# Side-chain swaps in a nanobody against glutaredoxin-2

The target is mitochondrial glutaredoxin-2 from Bdelloidea.

Target sequence: MSSTGSDDKTNTDDLNTKIKQLIQDHKVIVFSKTYCPYCTKAKKVLGKYKIKDYKVIELDDMSDGDKYQDILGEMTNASTVPRVFINGECIGGGDDTERLEKKGELEKKLKQADALEN

Starting nanobody, numbered sequentially along the chain: QVQLQESGGGLVQAGGSLRLSCAASGRTSSIFSMGWFRQAPGKEREFVAAVNLIGGITYYADSVKGRFTISRDNAKNTVFLQMNSLKPEDTAVYYCAGSRIINGIAREEDYAYWGKGTQVTVSS

Structure prediction before any mutation:
């Protein structure tokens, strides 16, 4: 339950490193909540593609999900879910993902990241 | 608690090349992008190049596109700026900068950490 100020700072550095690694390790990663309609939208749009190296992290299934969301908020200047990353670039949320798809730009980003299966 | 150290500046003839380095030390876990800015005498500091440290995506000012290449060595927390086909108008103090924002690339205000700068002088 409780933590000290020293633990809080060390824990934040650990989470920064972990989140950086997660984004680096997957060509596409979505930080999501299972009940969020915008998260469902983003996943459905991405699901139109055969994406290699695709990961979804459901923050509401995690005890420290709120801390993940805080760090993602600072990192991307937006604290909402979903946060969608392609090859280390945040493309935004569900509406942003859909907008890129409608413009044909989502496929281009996935190809540039070498994220599409043949 | 983050320190950025530039090196590699100097004097070079027009048409020549230089390679700048920037090493980051300290608590670097929150740095998600690094870049280069430059300031010529009497001018405002301007964006040159940046790299996303996670995916390796690079960004360039139009004035340097095709001549400068930014790259990284994440194992050493170091970024490099290879500057080819140098022109006298490239003469400036070059600053390394680090950002806590993964996509905040060209705006000076998005960078939290700054080096002291290294002089690049291109003579004709």
């Amino acid at each position: 339950m409780s933590s000290t100020g020293s633990d809080d700072k060390t824990n934040t550095d650990d989470l920064n490193t972990k989140i950086k690694q997660l984004i680096q390790d997957h060509k596409v990663i979505v930080f999501s909540k299972t009940y969020c309609p915008y998260c469902t939208k983003a996943k459905k749009v991405l699901g139109k593609y055969k994406i290699k190296d695709y990961k979804v992290i459901e923050l509401d299934d995690m005890s420290d999900g709120d801390k993940y969301q805080d760090i993602l908020g600072e990192m991307t200047n937006a604290s909402t879910v979903p946060r969608v990353f392609i090859n280390g670039e945040c493309i935004g949320g569900g509406d942003d993902t859909e907008r890129l798809e409608k413009k044909g730009e989502l496929e281009k980003k996935l190809k540039q990241a070498d994220a599409l299966e043949n | 608690q983050v320190q950025l150290q530039e090196s590699g500046g100097g004097l070079v003839q027009a048409g020549g090349s230089l390679r700048l380095s920037c090493a980051a030390s300290g608590r670097t876990s929150s740095i998600f992008s690094m870049g280069w800015f430059r300031q010529a005498p009497g001018k405002e500091r301007e964006f040159v190049a940046a790299v996303n440290l996670i995916g390796g995506i690079t960004y360039y000012a139009d004035s340097v596109k095709g001549r400068f290449t930014i790259s990284r060595d994440n194992a050493k927390n170091t970024v490099f700026l290879q500057m080819n086909s140098l022109k006298p108008e490239d003469t400036a103090v070059y600053y390394c900068a680090g950002s806590r924002i993964i996509n905040g690339i060209a705006r000076e205000e998005d960078y939290a950490y700054w080096g002291k700068g290294t002089q690049v002088t291109v003579s004709s």

All structures and outcomes here are computational predictions, and the estimated effects on binding have not been measured in any experiment.

## 1. What does I31E do in CDR1?

The calculation strongly disfavors I31E, so the starting design remains the baseline. Binder I31 hydrogen-bonds to target K20 through its backbone, but with glutamate here the nanobody cannot be placed reliably. An acid near a lysine may look attractive, yet the existing bond needs no side-chain charge. The new charge might instead disturb the loop or repel nearby target D13.

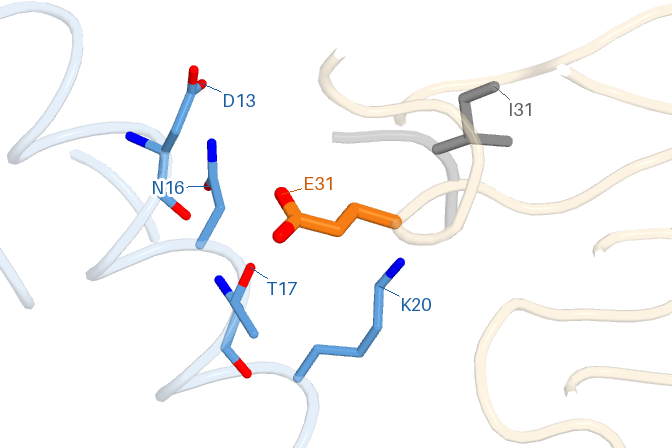
I31E laid onto the earlier pose near target D13, N16, T17 and K20, with the old side chain gray, the new one orange and target residues blue. Dashes in these pictures mark polar contacts in a single prediction; the description keeps to bonds found in a majority of the models.

## 2. How do S29T and N52L fare together?

This pair is heavily disfavored, and the baseline stands. In CDR1, binder S29 hydrogen-bonds to target D13 and, through its backbone, to K20. In CDR2, binder N52 bonds to the backbone of target G88. The variant has no dependable binding position. Threonine keeps a hydroxyl but adds a branch, while leucine cannot replace the amide's hydrogen bond, so either swap could be responsible.

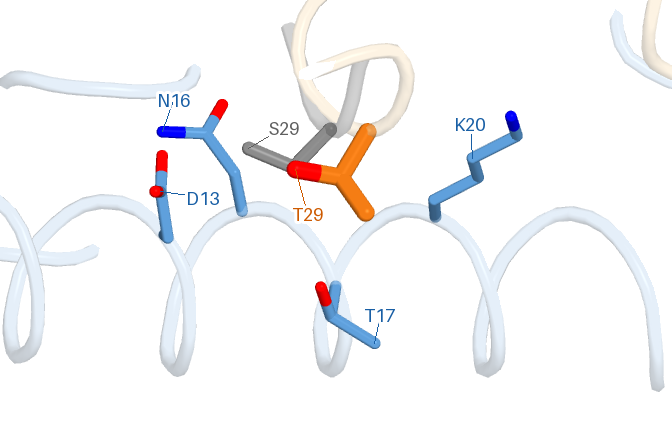
S29T beside target D13, N16, T17 and K20.

## 3. What happens with S29F?

S29F is also strongly disfavored by the calculation and is dropped. Phenylalanine removes the hydroxyl available to target D13 and brings a large ring to a polar stretch of helix. The model no longer settles on a binding position, which suggests that a small polar side chain suits binder position 29 better.

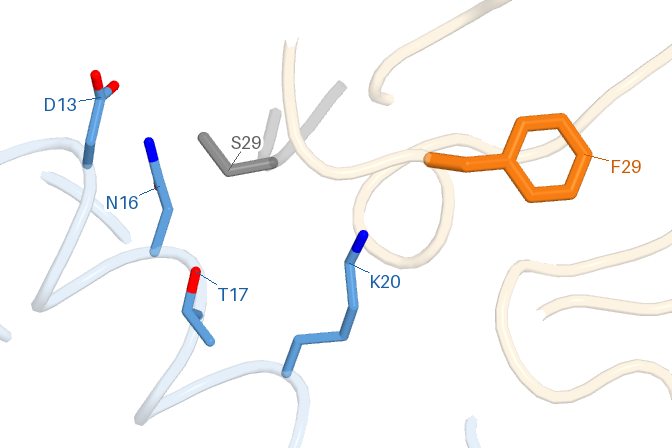
S29F laid onto the earlier pose near target D13, N16, T17 and K20.

## 4. How does CDR2 respond to G55L?

The calculation disfavors G55L, leaving the baseline unchanged. Binder G55 only grazes the target loop at N87 and G88, so there might seem to be a gap to fill. With leucine, however, the docking becomes uncertain. Glycine allows backbone angles that other residues adopt poorly, and this turn may depend on them.

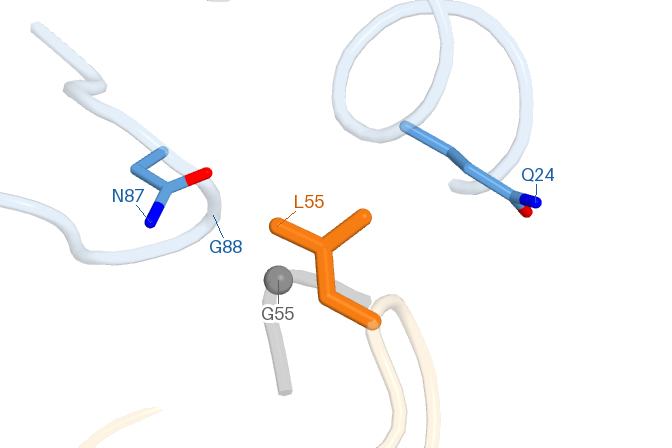
G55L near target Q24, N87 and G88.

## 5. What does I102V change in CDR3?

I102V makes no appreciable difference to the calculation and is not adopted at this step. Binder I102 forms a backbone-to-backbone hydrogen bond with target M75 and rests against M75 and F85. Valine, one carbon shorter, keeps the bond but loses that packing. The backbone bond may therefore matter more than the extra carbon's reach.

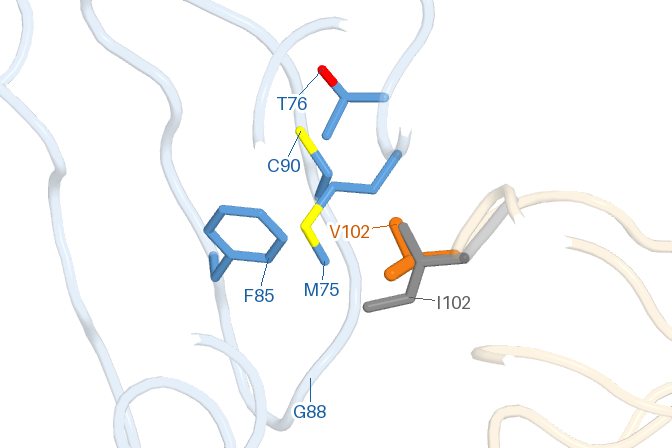
I102V among target M75, T76, F85, G88 and C90.

## 6. What is the effect of S30G?

The calculation is essentially indifferent to S30G, and the baseline keeps serine. Binder S30 in CDR1 only brushes target N16, while glycine lightly touches N16 and K20. Neither makes a substantial contact, so this side chain appears to contribute little.

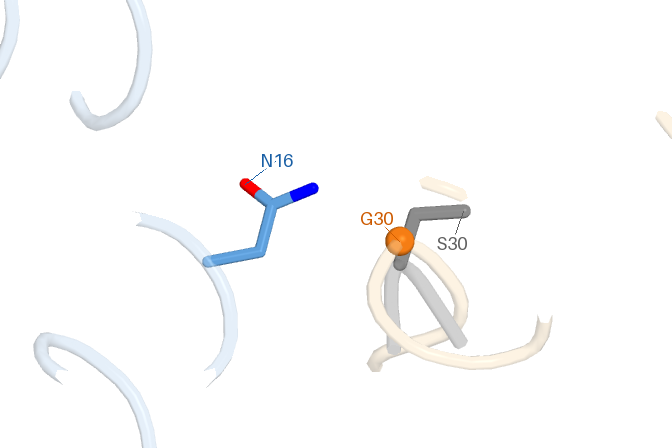
S30G beside target N16.

## 7. How does I101L compare?

I101L is favored by the calculation and becomes the new baseline. In CDR3, binder I101 lies against target N77, whereas leucine lies against M75. The two side chains have the same size but branch at different points. Moving the branch away from the backbone may let this hydrophobic residue fit more comfortably along the end of the target helix.

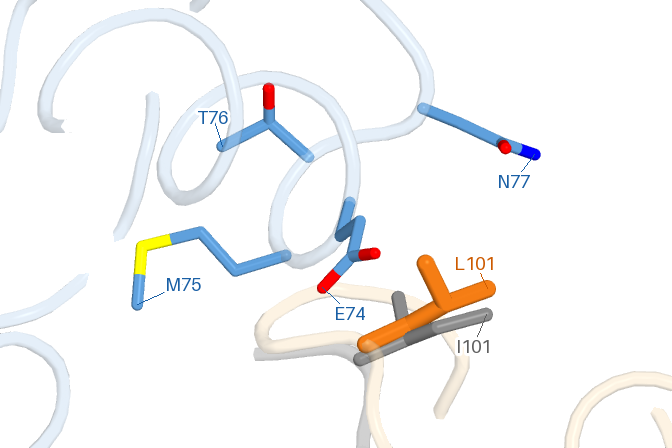
I101L near target E74, M75, T76 and N77.

## 8. What comes of combining F32N and I102V?

The calculation favors this pair, and both swaps join L101 in the baseline. In CDR1, binder F32 rests against target K20 and M75. Asparagine trades that packing for a hydrogen bond to K20, whose charged tip is well suited to an amide oxygen. Binder V102 keeps both the backbone bond and the packing with target M75, but gives up F85.

Other contacts adjust too. Binder I57 now meets target N87, binder Y59 hydrogen-bonds to target E89, and binder L101 reaches target T76. Meanwhile, binder T28 loses a backbone bond to target K20, and binder S29 loses its packing against target D13. Since I102V alone was neutral, F32N is the likelier source of the gain, although it is never tested alone and the two may cooperate.

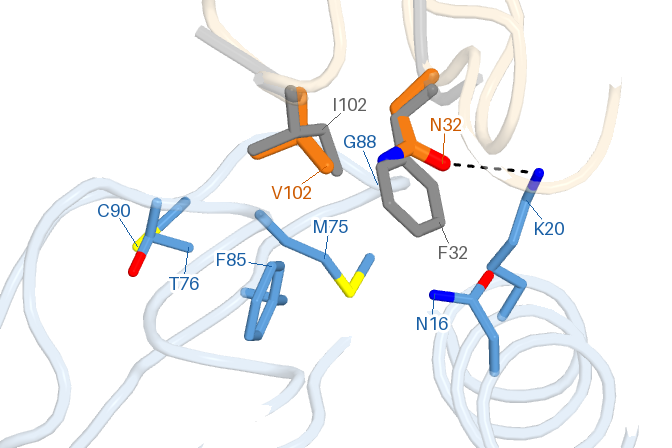
F32N and I102V with target N16, K20, M75, T76, F85, G88 and C90.

## 9. What does G55T do to the CDR2 turn?

G55T is strongly disfavored, so glycine stays. Threonine turns a glancing contact with target N87 and G88 into real packing against G88, but its neighbors pay for it. Binder N52 loses its bond to the target G88 backbone, and binder I54 loses contact with target I23 and G88. As with leucine, adding a side chain seems to upset the turn, and one new contact comes at the expense of several established ones.

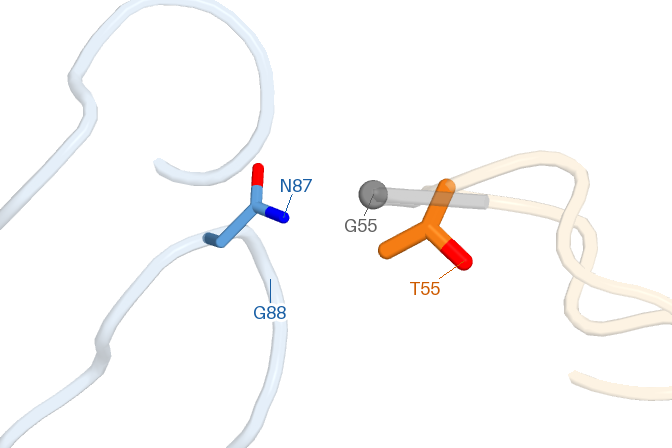
G55T beside target N87 and G88.

## 10. How is V102D received?

The calculation disfavors V102D by a wide margin, and valine is retained. Aspartate keeps the backbone bond to target M75 and adds a hydrogen bond to the backbone of C90. However, the packing against M75 disappears, as does the backbone bond from binder I31 to target K20. Placing a charge beside target M75 and F85 probably costs more in lost contact with water than the new bond repays.

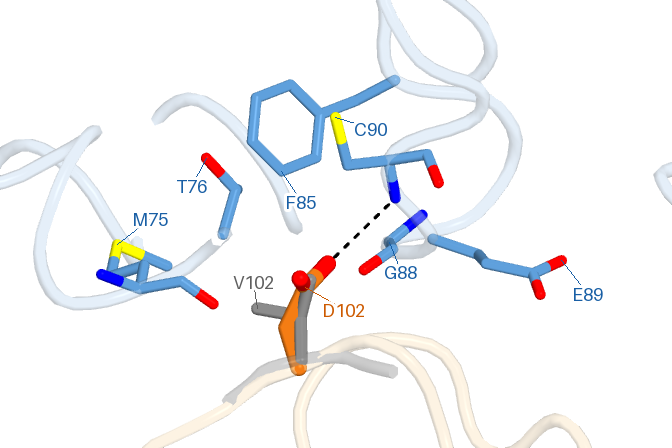
V102D among target M75, T76, F85, G88, E89 and C90.

## 11. What follows from N32H?

N32H is sharply disfavored by the calculation, and the baseline keeps asparagine. Binder N32 hydrogen-bonds to target K20, while the histidine variant yields no trustworthy complex. Histidine can also accept a hydrogen bond, but its ring may present the acceptor at an unsuitable angle. Bulk alone is an incomplete explanation, since the larger phenylalanine fits here in the starting design.

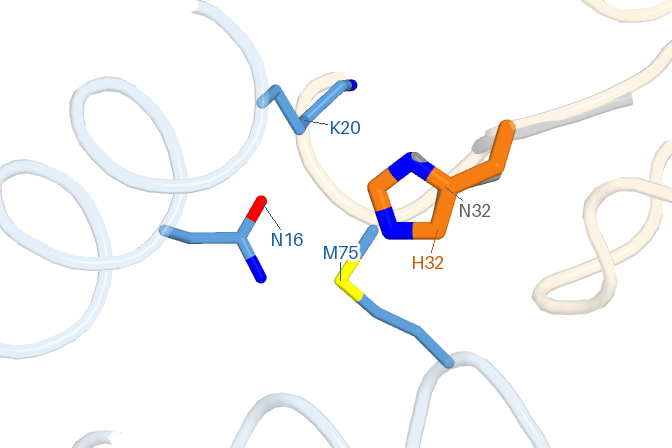
N32H laid onto the earlier pose near target N16, K20 and M75.

## 12. How does the pairing of S29N and V102Y turn out?

Together these swaps are strongly disfavored, and neither is kept. In the baseline, binder S29 makes a backbone bond to target K20, and binder V102 bonds to and rests against target M75. With both enlarged, the nanobody's placement is unresolved. Tyrosine may crowd the CDR3 site, or asparagine may distort CDR1, but this step cannot separate the two.

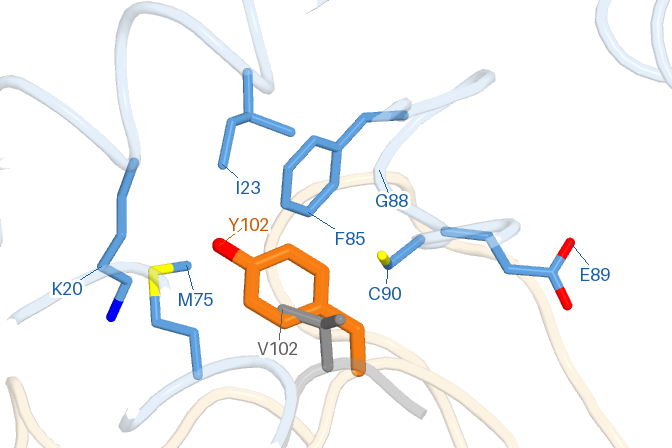
V102Y laid onto the earlier pose near target K20, I23, M75, F85 and C90.

## 13. What does R27A change?

R27A is neither favored nor disfavored to any clear degree, so arginine stays. Binder R27 in CDR1 starts out close to the like-charged target K9, but in the current baseline it forms a salt bridge with target D13. Alanine makes no lasting contact with the target. The bridge thus seems dispensable, perhaps because water competes well for charges at the edge of an interface.

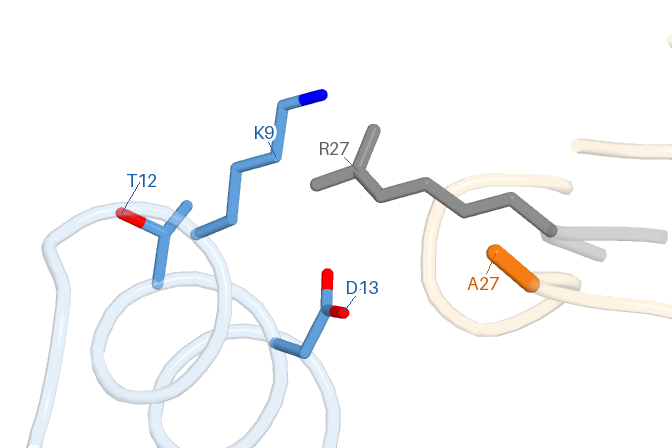
R27A near target K9, T12 and D13.

## 14. What do R27F and G55S do together?

The calculation disfavors this combination, and the baseline holds. Binder F27 leans against target D13 in place of the salt bridge, a poor chemical match for an acid. Binder S55, like glycine, only skims target N87 and G88, yet binder I54 loses contact with target G88 and binder I57 with target N87. These losses echo G55T and hint at another disturbed turn, though R27F may share the cost.

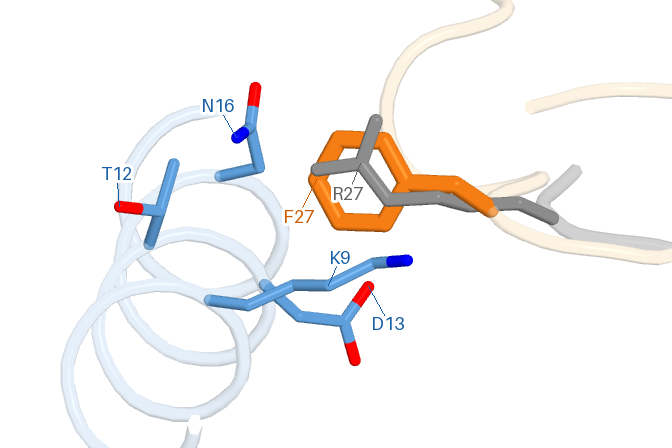
R27F near target K9, T12, D13 and N16.

## 15. What is the result of N32F with L101S?

This pair is strongly disfavored by the calculation and is set aside. N32F restores the original ring and removes the amide that bonds to target K20. L101S removes the hydrophobic side chain that now rests against target T76 and N77. No reliable docking emerges. Phenylalanine is workable at position 32 in earlier designs, which casts suspicion on serine, but neither swap is isolated here.

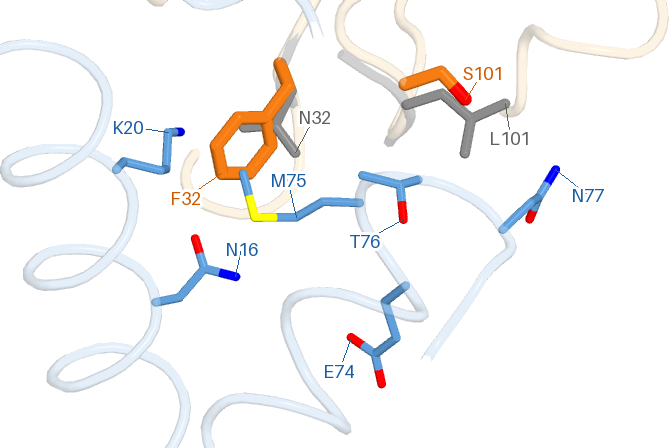
N32F and L101S laid onto the earlier pose near target N16, K20, E74, M75, T76 and N77.

## 16. What happens when S29V accompanies R100P?

The calculation heavily disfavors the pair, so the baseline is unchanged. Binder S29 normally bonds through its backbone to target K20, and binder R100 in CDR3 lightly touches target E74 and M75. In the variant the nanobody shifts: binder V29 meets target D61, binder P100 meets target K55, and binder I57 leaves target N87. These new contacts signal displacement from the earlier position. Proline's rigid backbone or valine's nonpolar branch could each reshape a binding loop.

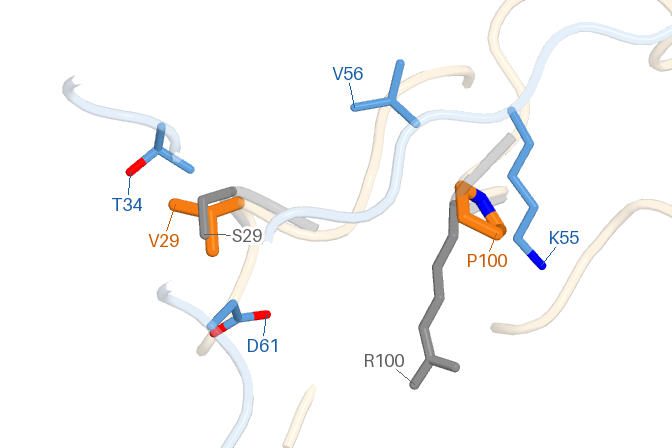
S29V and R100P near target T34, K55, V56 and D61, with the old binder laid onto the new pose.

## 17. How do Y59H and V102W fare?

These swaps are strongly disfavored together, and neither enters the baseline. Binder Y59, beside the CDR2 turn, hydrogen-bonds to target E89, while binder V102 sits against target M75 and bonds to its backbone. The variant gives no convincing binding arrangement. Histidine may be too short to reach target E89, and tryptophan may overfill a site that accommodates valine or isoleucine. Either could account for the result.

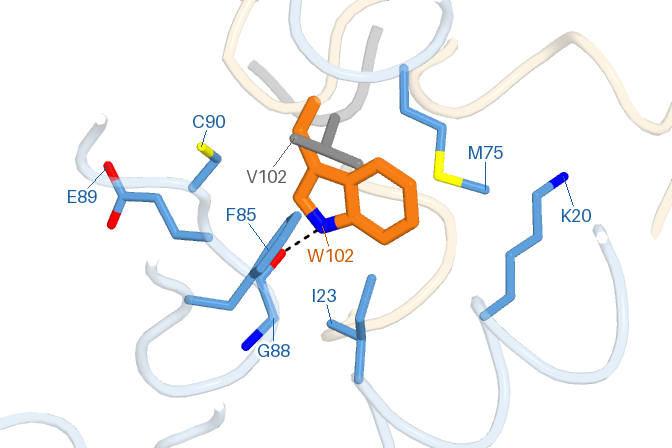
V102W laid onto the earlier pose near target K20, I23, M75, F85 and C90.

## What this target wants from a binder

The best design is the baseline from step 8, carrying F32N, I101L and I102V. The calculation strongly favors it over the starting nanobody, although its predicted interface is only moderately certain.

Final sequence: QVQLQESGGGLVQAGGSLRLSCAASGRTSSINSMGWFRQAPGKEREFVAAVNLIGGITYYADSVKGRFTISRDNAKNTVFLQMNSLKPEDTAVYYCAGSRLVNGIAREEDYAYWGKGTQVTVSS

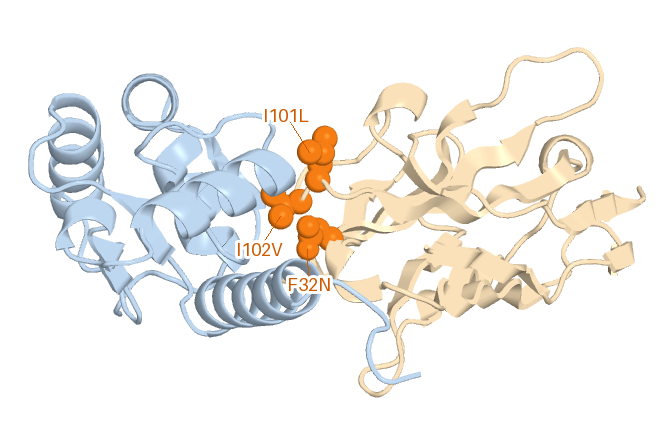
The whole final complex, with the target pale blue, the binder pale orange and the side chains that differ from the start shown as orange spheres.

In CDR1, the predictions favor a loop that gathers hydrogen bonds around target K20, using the backbones of binder S29 and I31 and the amide of N32. Serine is the safest choice at position 29, since every variant replacing it is disfavored, though only S29F is tested alone. The side chains of binder R27 and S30 appear dispensable.

In CDR2, the predictions favor keeping glycine at position 55, which seems to hold its neighbors in place. Binder N52 bonds to the backbone of target G88, and binder I54 covers target K20, I23, Q24 and G88. Binder I57 rests against target N87 and E89, and binder Y59 offers its hydroxyl to E89. These roles come mainly from the modeled contacts, since none of those neighbors is swapped alone.

In CDR3, the predictions favor modest aliphatic side chains: leucine at 101 against target T76 and N77, and valine or isoleucine at 102 against target M75. Hydrogen bonds from binder V102 and N103 to the backbones of target M75 and C90, respectively, anchor the loop.

The calculation argues against an acid at binder position 31 or 102, phenylalanine at 29, histidine at 32 and added side chains at 55. Large rings at 102 and proline at 100 are also suspect, though they appear only in paired swaps. A new contact is a poor guide to predicted binding when it displaces those already holding the loops in place.